# Side-chain substitutions in a minibinder against a FAS1-like dehydratase domain

The target was a FAS1-like dehydratase domain-containing protein from an Actinomycetes bacterium.

Target sequence: MEDASAALKAELEPFLNKPGARQFTAIEIEKQFVWDYCAAVEDGNPVYWDEEIAKKSRFGRLIAPPNTLMTLNRPAHWLPKEQQDKAAAVAAALPPSPQALAREVLAKHGFTTVTVVNREEEYFEPFGPGDGRLAMEDRFVAVSDIKTTKVGPGVFFTYEIDYYTERDNRLVGRARNVTLIYNGSGATK

Starting binder: DDLDFDDFFDAIIVASKVLQLFDLFADGKGEYRVRYNGYTFTVEIEVSNDGDTLRIRIRIDFDFLS

This is the structural model for those sequences.
Amino acid sequence: MEDASAALKAELEPFLNKPGARQFTAIEIEKQFVWDYCAAVEDGNPVYWDEEIAKKSRFGRLIAPPNTLMTLNRPAHWLPKEQQDKAAAVAAALPPSPQALAREVLAKHGFTTVTVVNREEEYFEPFGPGDGRLAMEDRFVAVSDIKTTKVGPGVFFTYEIDYYTERDNRLVGRARNVTLIYNGSGATK
Amino acid sequence: DDLDFDDFFDAIIVASKVLQLFDLFADGKGEYRVRYNGYTFTVEIEVSNDGDTLRIRIRIDFDFLS
Repeated sequence: MEDASAALKAELEPFLNKPGARQFTAIEIEKQFVWDYCAAVEDGNPVYWDEEIAKKSRFGRLIAPPNTLMTLNRPAHWLPKEQQDKAAAVAAALPPSPQALAREVLAKHGFTTVTVVNREEEYFEPFGPGDGRLAMEDRFVAVSDIKTTKVGPGVFFTYEIDYYTERDNRLVGRARNVTLIYNGSGATK
Repeated sequence: DDLDFDDFFDAIIVASKVLQLFDLFADGKGEYRVRYNGYTFTVEIEVSNDGDTLRIRIRIDFDFLS
């Protein structure tokens, strides 16, 4: 276990803390997105809804709720076939990120089943309509020793995403995700 | 049995409702244990206002392997 963990970590080290190419959210940050989100969660804060009130606030502008980072890039539930094919072609043209390559190494060791352990989001500056899309930079930042768990042997794999505004390149947030990536064939019920 | 991204997205929506309890113009901190869709998780929220800077931290921890 310790020797196998050390060997795995050495194999993963070339990918550690290496950012992927910058990706952009699927949509621009627009008022209608913000209002649809706020309606869904029943958030009536005027800084999201009323441009005149928002301009007088400490933010000086209309803003999006800070915790919309993930929702701006949620894949569409369904697309017409032509749009699916276009998206697949774009994705196929991109080189794999260092995080993706690290996950390929894990897969060679049988660690292919992923579950979320925790996510932490930190918000540094307000963002909202007028900022364009968010740019995202992902990074593999940590891996545990190989652990024996009730779901199988696996590792805790940590990655981060930094979020920048497209139009003026402000770092507005960071997500840190810890996942367990494990071999489910060794699991107990 | 495993949490997938749809389950995780639902937890973020619950955290959004918890965030509404906080005054974005004052410091605040809270920890909330939530049971949702058969899962138990903890939402920790911290809002810090330090002069001109607003910093918000939201952490969601799932009770995996407990």

All structures and binding effects described here were computed rather than measured.

(1) The first variant combined D61S, in the binder's third strand, with the loop substitutions F64Y and L65I. Predicted target engagement was comparable to that of the template, the best design so far and here the starting sequence. Neither could be placed reliably on the target, and the substitutions were dropped.

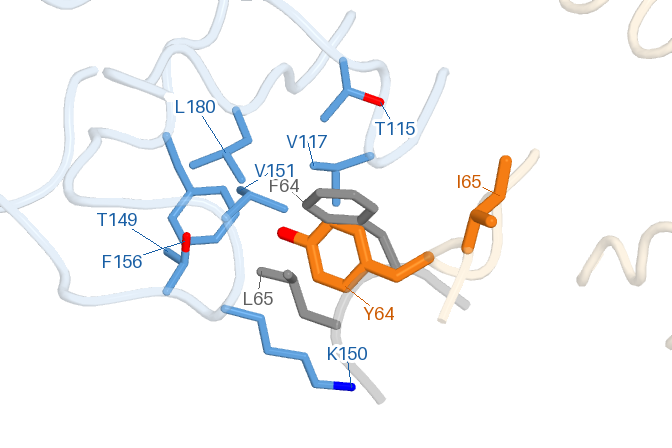
F64Y and L65I near target T115, V151, F156 and L180, with old side chains in gray, new ones in orange and target residues in blue. In every panel, a dashed line is a polar contact in that particular model; only those that persist from model to model count as bonds in the text.

(2) Calculations indicated that F9I in the helix, R59Q in the third strand and S66Y at the C-terminus were together neutral toward complex formation. The binding mode remained uncertain, so nothing could be inferred about the individual side chains, and the template stood.

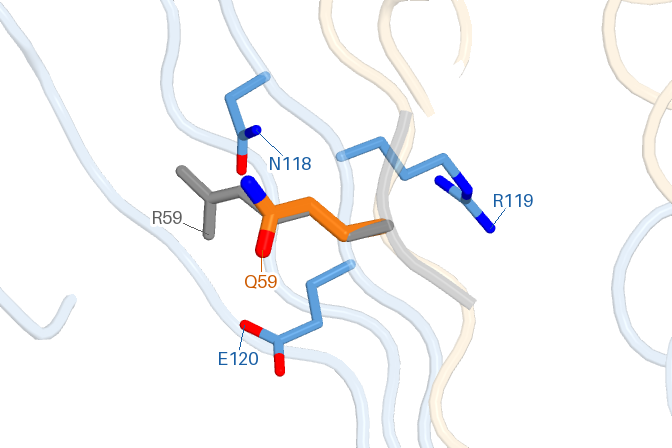
R59Q near target N118, R119 and E120.

(3) The loop substitution F25N moved predicted binding upward. The binder now took a defined position, with N25 lightly touching target R58. So slight a contact hardly explained the gain, although a small polar amide may have suited this charged neighborhood better than a phenyl ring. This variant became the template.

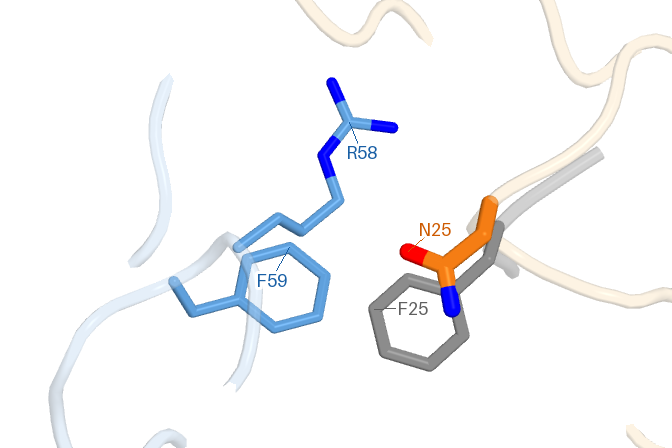
F25N beside target R58 and F59.

(4) With Q20A in the helix, the binder's predicted hold on the target was weaker. Alanine still lay against target D43 but could not make glutamine's hydrogen bond to the backbone of target V41. Salt bridges from binder D6 and K17 to target R74 and E42, respectively, also disappeared despite new packing elsewhere, so the cost may have reflected a wider rearrangement. The template was kept.

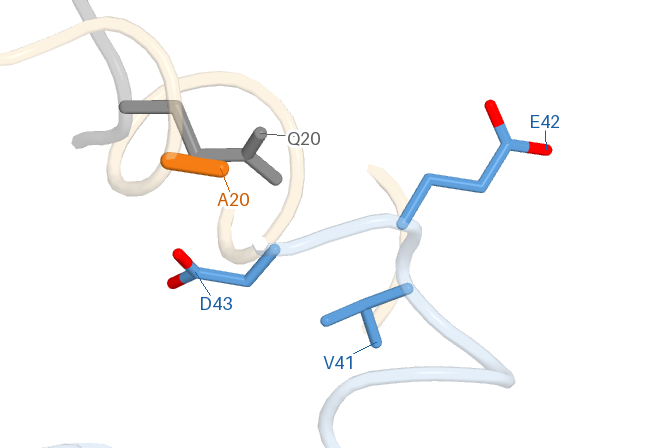
Q20A beside target V41, E42 and D43.

(5) For R59L, in the third strand, predicted affinity fell. Arginine had formed a salt bridge with target E120, whereas leucine only packed against E120 and N118. The hydrogen bond from binder D61 to target N118 was among the other losses. Nonpolar contact apparently could not replace charge pairing, and R59 was retained.

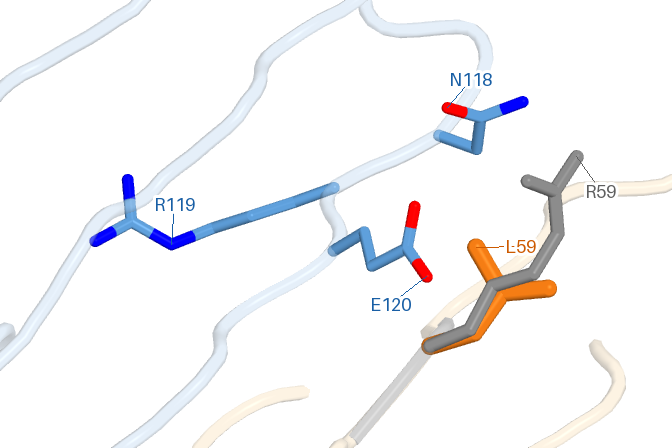
R59L beside target N118, R119 and E120.

(6) The computed binding of L3I, in the N-terminal loop, paralleled that of the template. Residue 3 kept its backbone hydrogen bond to target T115 and added packing and a main-chain hydrogen bond with target V116. The added contacts brought no clear benefit, and the template was unchanged.

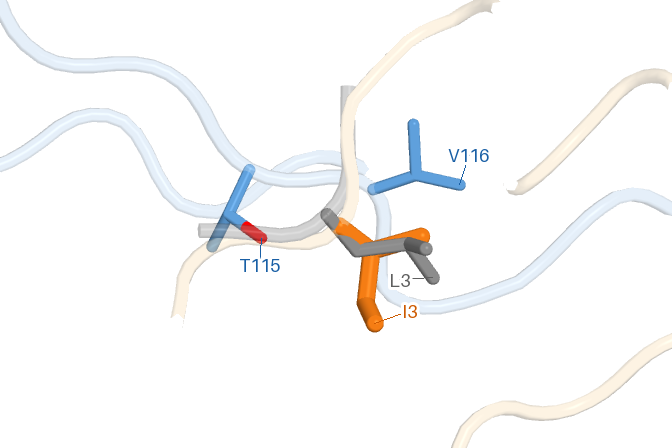
L3I beside target T115 and V116.

(7) Combining L3I with F5Q in the helix and D61E in the third strand improved predicted engagement. I3 packed against target V116, while Q5 gave up phenylalanine's contact with target Y159. E61 still touched target N118 but lacked aspartate's hydrogen bond to it. These contacts offered no clear explanation. Since L3I alone had been neutral, the gain presumably needed at least one of the other substitutions. All three entered the template.

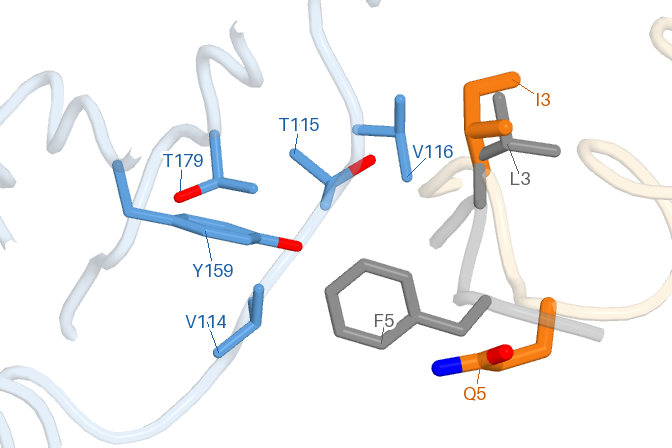
F5Q and L3I near target T115, V116 and Y159.

(8) Calculations indicated that L19F, in the helix, strongly disfavored complex formation. Leucine had just grazed target P66 and N67, whereas phenylalanine packed against P66. Although contacts formed elsewhere, binder D2 and I3 lost theirs with target T115, and binder F8 left target V116. The larger ring may have shifted the helix and loosened the N-terminus. L19 was retained.

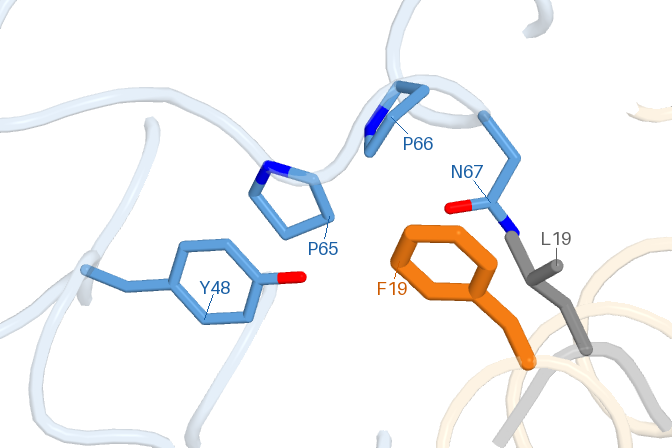
L19F near target Y48, P66 and N67.

(9) K17R in the helix and L54V in the third strand together sent predicted binding sharply downward. R17 preserved the salt bridge with target E42 and added packing on V41, while V54 kept contact with target F59 and added R58. The backbone of binder D52, however, lost its hydrogen bond to target R58. These modest changes did not readily explain so large a decline, and both substitutions were discarded.

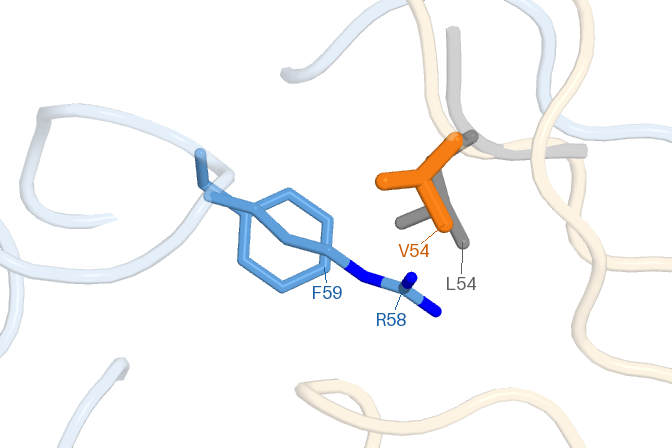
L54V beside target R58 and F59.

(10) With Q20A and the terminal loop substitutions D2I and F64L, the predicted hold was much weaker. I2 touched target V151 as well as T115, and A20 again lacked the hydrogen bond to target V41. F64 had packed against target T115 and V151, with a backbone hydrogen bond to K150; L64 met target L180 instead, a contact that binder L65 lost. The cost could not be apportioned among the three, and none was kept.

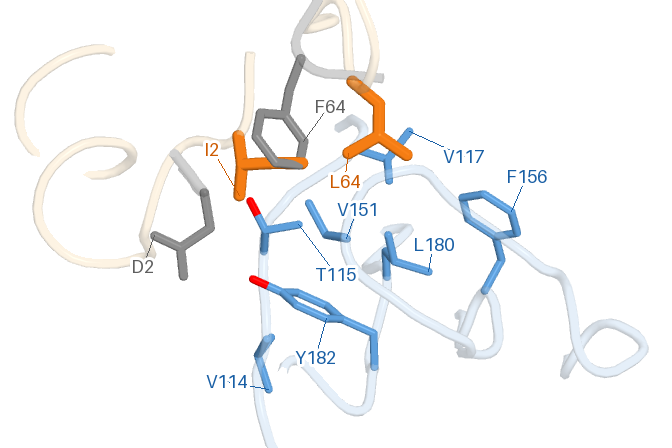
F64L and D2I near target T115, V151, L180 and Y182.

(11) For D2I alone, predicted affinity fell. Aspartate had rested against target T115, but isoleucine only brushed T115 and Y182, and binder I3 lost its packing on target V116. A branched hydrophobic residue seemed to seat this terminus less well. The smaller decline suggested that D2I explained only part of the preceding result. D2 stayed.

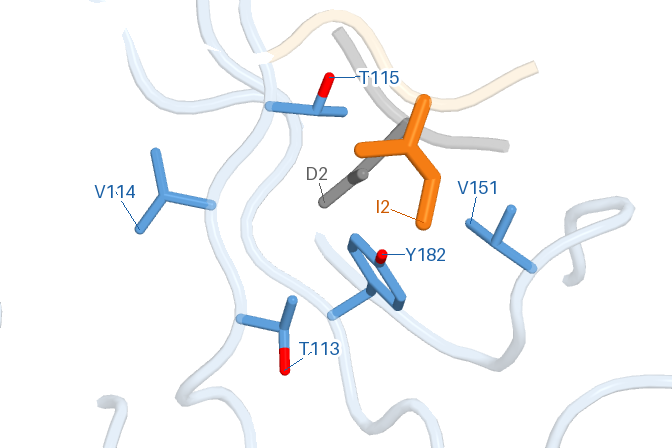
D2I near target T115, V151 and Y182.

(12) The modelled binding of a variant with the helix substitutions D6E, I12M and Q20A paralleled the template's. The longer E6 reached a salt bridge with target R74, where D6 had made no persistent contact. M12 packed against target E121 in place of M70, and A20 lost the hydrogen bond to target V41. Gains and losses may have cancelled, or each may have been small. The template stood.

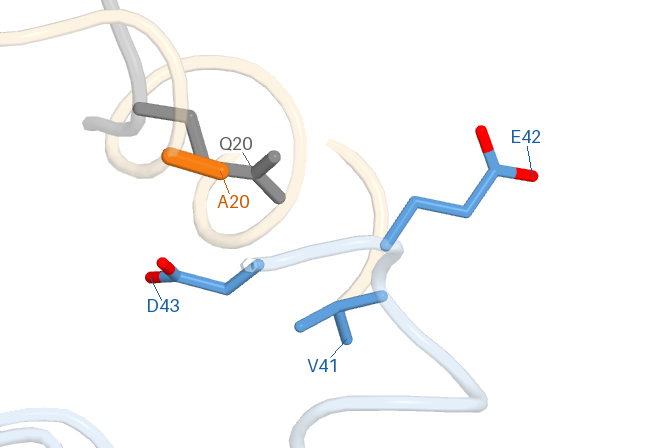
Q20A, one of this variant's substitutions, near target V41, E42 and D43.

(13) Q20A alone, now on the current template, left predicted engagement about the same. The hydrogen bond to target V41 was again lost, while binder L24 gained packing on target F59. Unlike in variant 4, no salt bridges were lost, suggesting that the value of glutamine depended on the rest of the interface. Q20 remained.

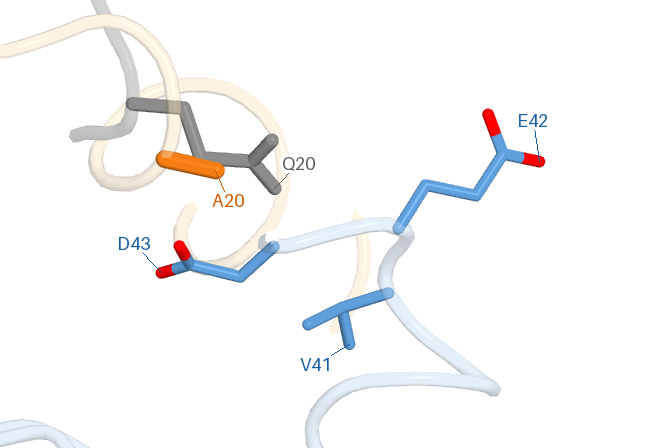
Q20A with neighboring target residues V41, E42 and D43.

(14) Calculations indicated that I56Q, in the third strand, strongly disfavored complex formation. Isoleucine had packed against target P66 and Y123 while its main chain paired with that of Y123. With glutamine, no reliable binding mode emerged. A polar amide probably suited this nonpolar patch poorly, and I56 was kept.

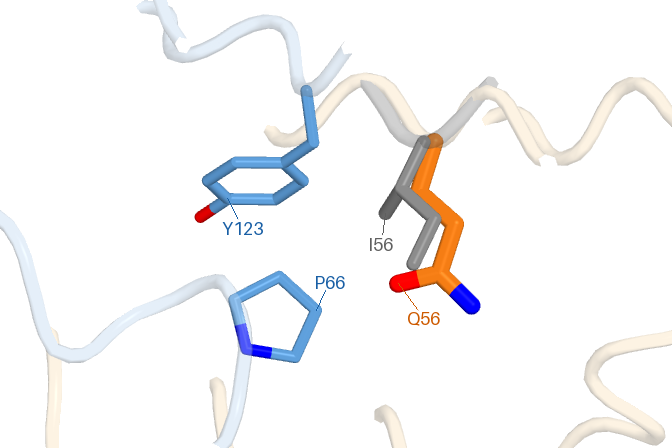
I56Q beside target P66 and Y123.

(15) The neighboring substitution R57E drove predicted binding steeply downward. Arginine had lain against target E120 and formed a salt bridge with it, whereas the glutamate variant had no well-defined position. Reversing the charge presumably turned attraction into repulsion along the target's acidic strand. R57 was retained.

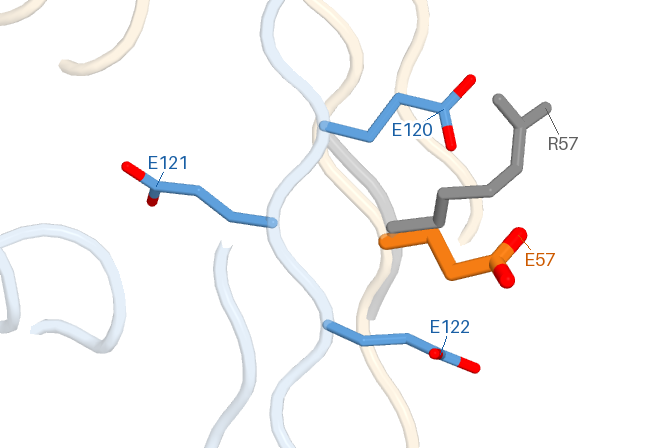
R57E beside target E120, E121 and E122.

(16) With D6E and F64L together, the predicted hold was far weaker. Neither residue at position 6 made a lasting contact. L64 touched target V117 but surrendered phenylalanine's contacts with T115, K150 and V151. Binder L65 left target F156, and the backbones of binder L24 and D52 lost their hydrogen bonds to target R58. As D6E had been tolerated in variant 12, F64L was the likelier cause, though it was never tested alone. Neither was adopted.

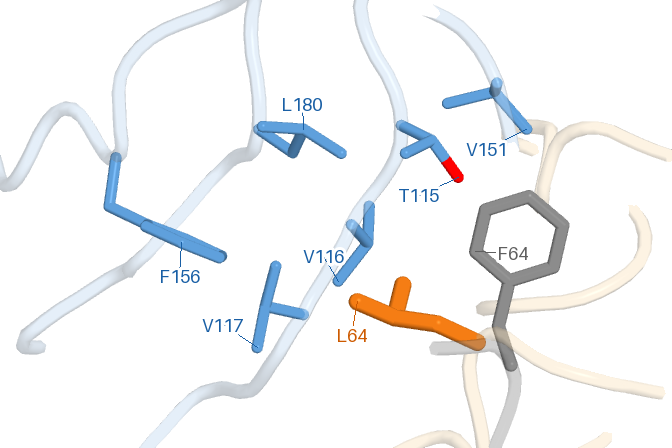
F64L near target T115, V117, V151 and F156.

(17) For F8L in the helix, combined with R59L and I60P in the third strand, predicted affinity fell steeply. The variant could not be placed with confidence. In the template, F8 had packed against target V116 and R119, R59 had paired with target E120, and I60 had hydrogen-bonded to target R119 main chain to main chain. Proline lacks an amide hydrogen and plausibly disrupted this strand pairing, while R59L had already been unfavorable alone. The set was discarded.

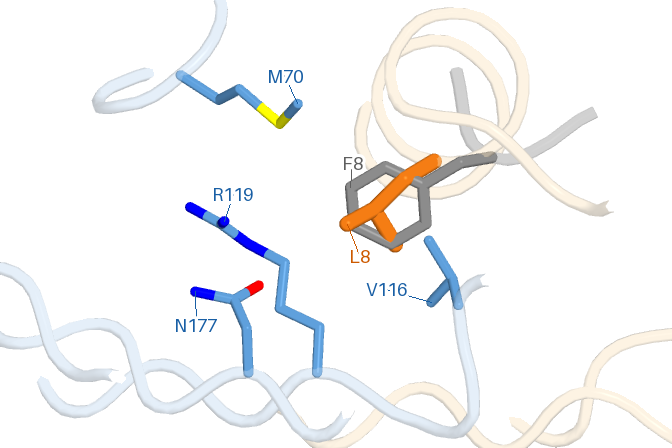
F8L near target M70, V116 and R119.

(18) The predicted binding of the helix pair F8L and I13L far outperformed the template's. L8 traded target V116 for M70 while keeping R119, and L13 added target Y37 to its contact with V41. Binder F9, I12 and S16 gained contacts with target M70, N67 and Y37, respectively. The helix seemed to settle more closely onto the target, although neither substitution could be credited separately. Both were adopted.

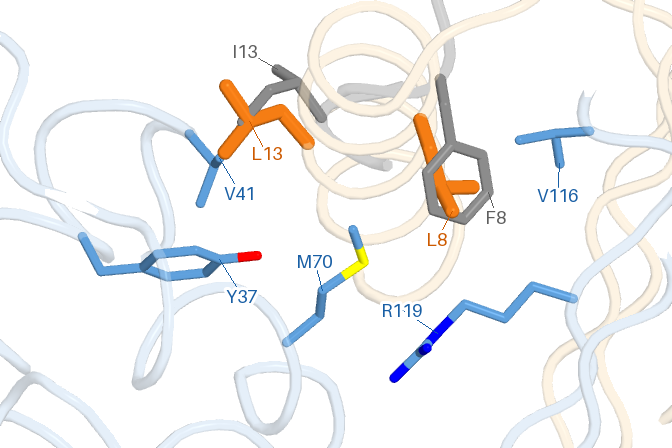
F8L and I13L near target Y37, V41, M70, V116 and R119.

Variant 18 was the best design overall. It carried L3I, F5Q, F8L, I13L, F25N and D61E, had a confidently modelled interface, and was predicted to bind far better than the starting sequence.

Final binder: DDIDQDDLFDAILVASKVLQLFDLNADGKGEYRVRYNGYTFTVEIEVSNDGDTLRIRIRIEFDFLS

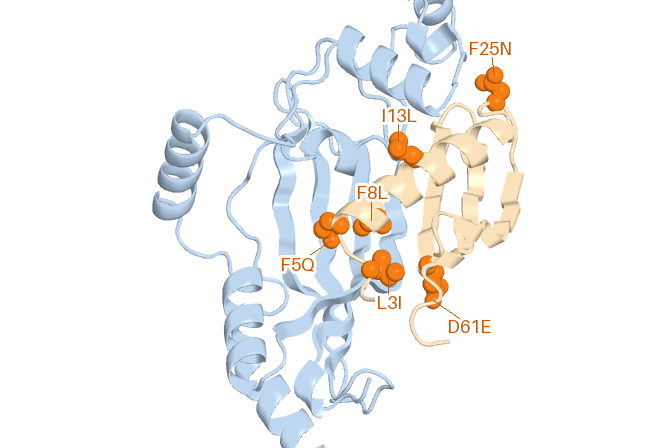
The final complex, with the target in pale blue, the binder in pale orange and side chains differing from the start as orange spheres.

The predictions favored a binder whose third strand paired with the target's main chain from V117 to Y123, through I56, I58, I60 and F62. That strand needed a nonpolar side chain at 56, against target P66 and Y123, and positive charge at 57 and 59, facing target E120. In the helix, the best model placed leucines at 8 and 13 and phenylalanine at 9 against target Y37, V41, M70 and T71, with binder D6 and K17 paired to target R74 and E42. Small polar N25 lay beside target R58. At the termini, D2 and probably an aromatic residue at 64 were preferred near target T115, while the benefit of Q20 depended on context.

The calculations argued against a polar residue at binder position 56, an acid at 57, loss of charge at 59, a bulky ring at 19 and isoleucine at 2. From combinations only, they also cautioned against proline at 60, leucine at 64, and K17R together with L54V.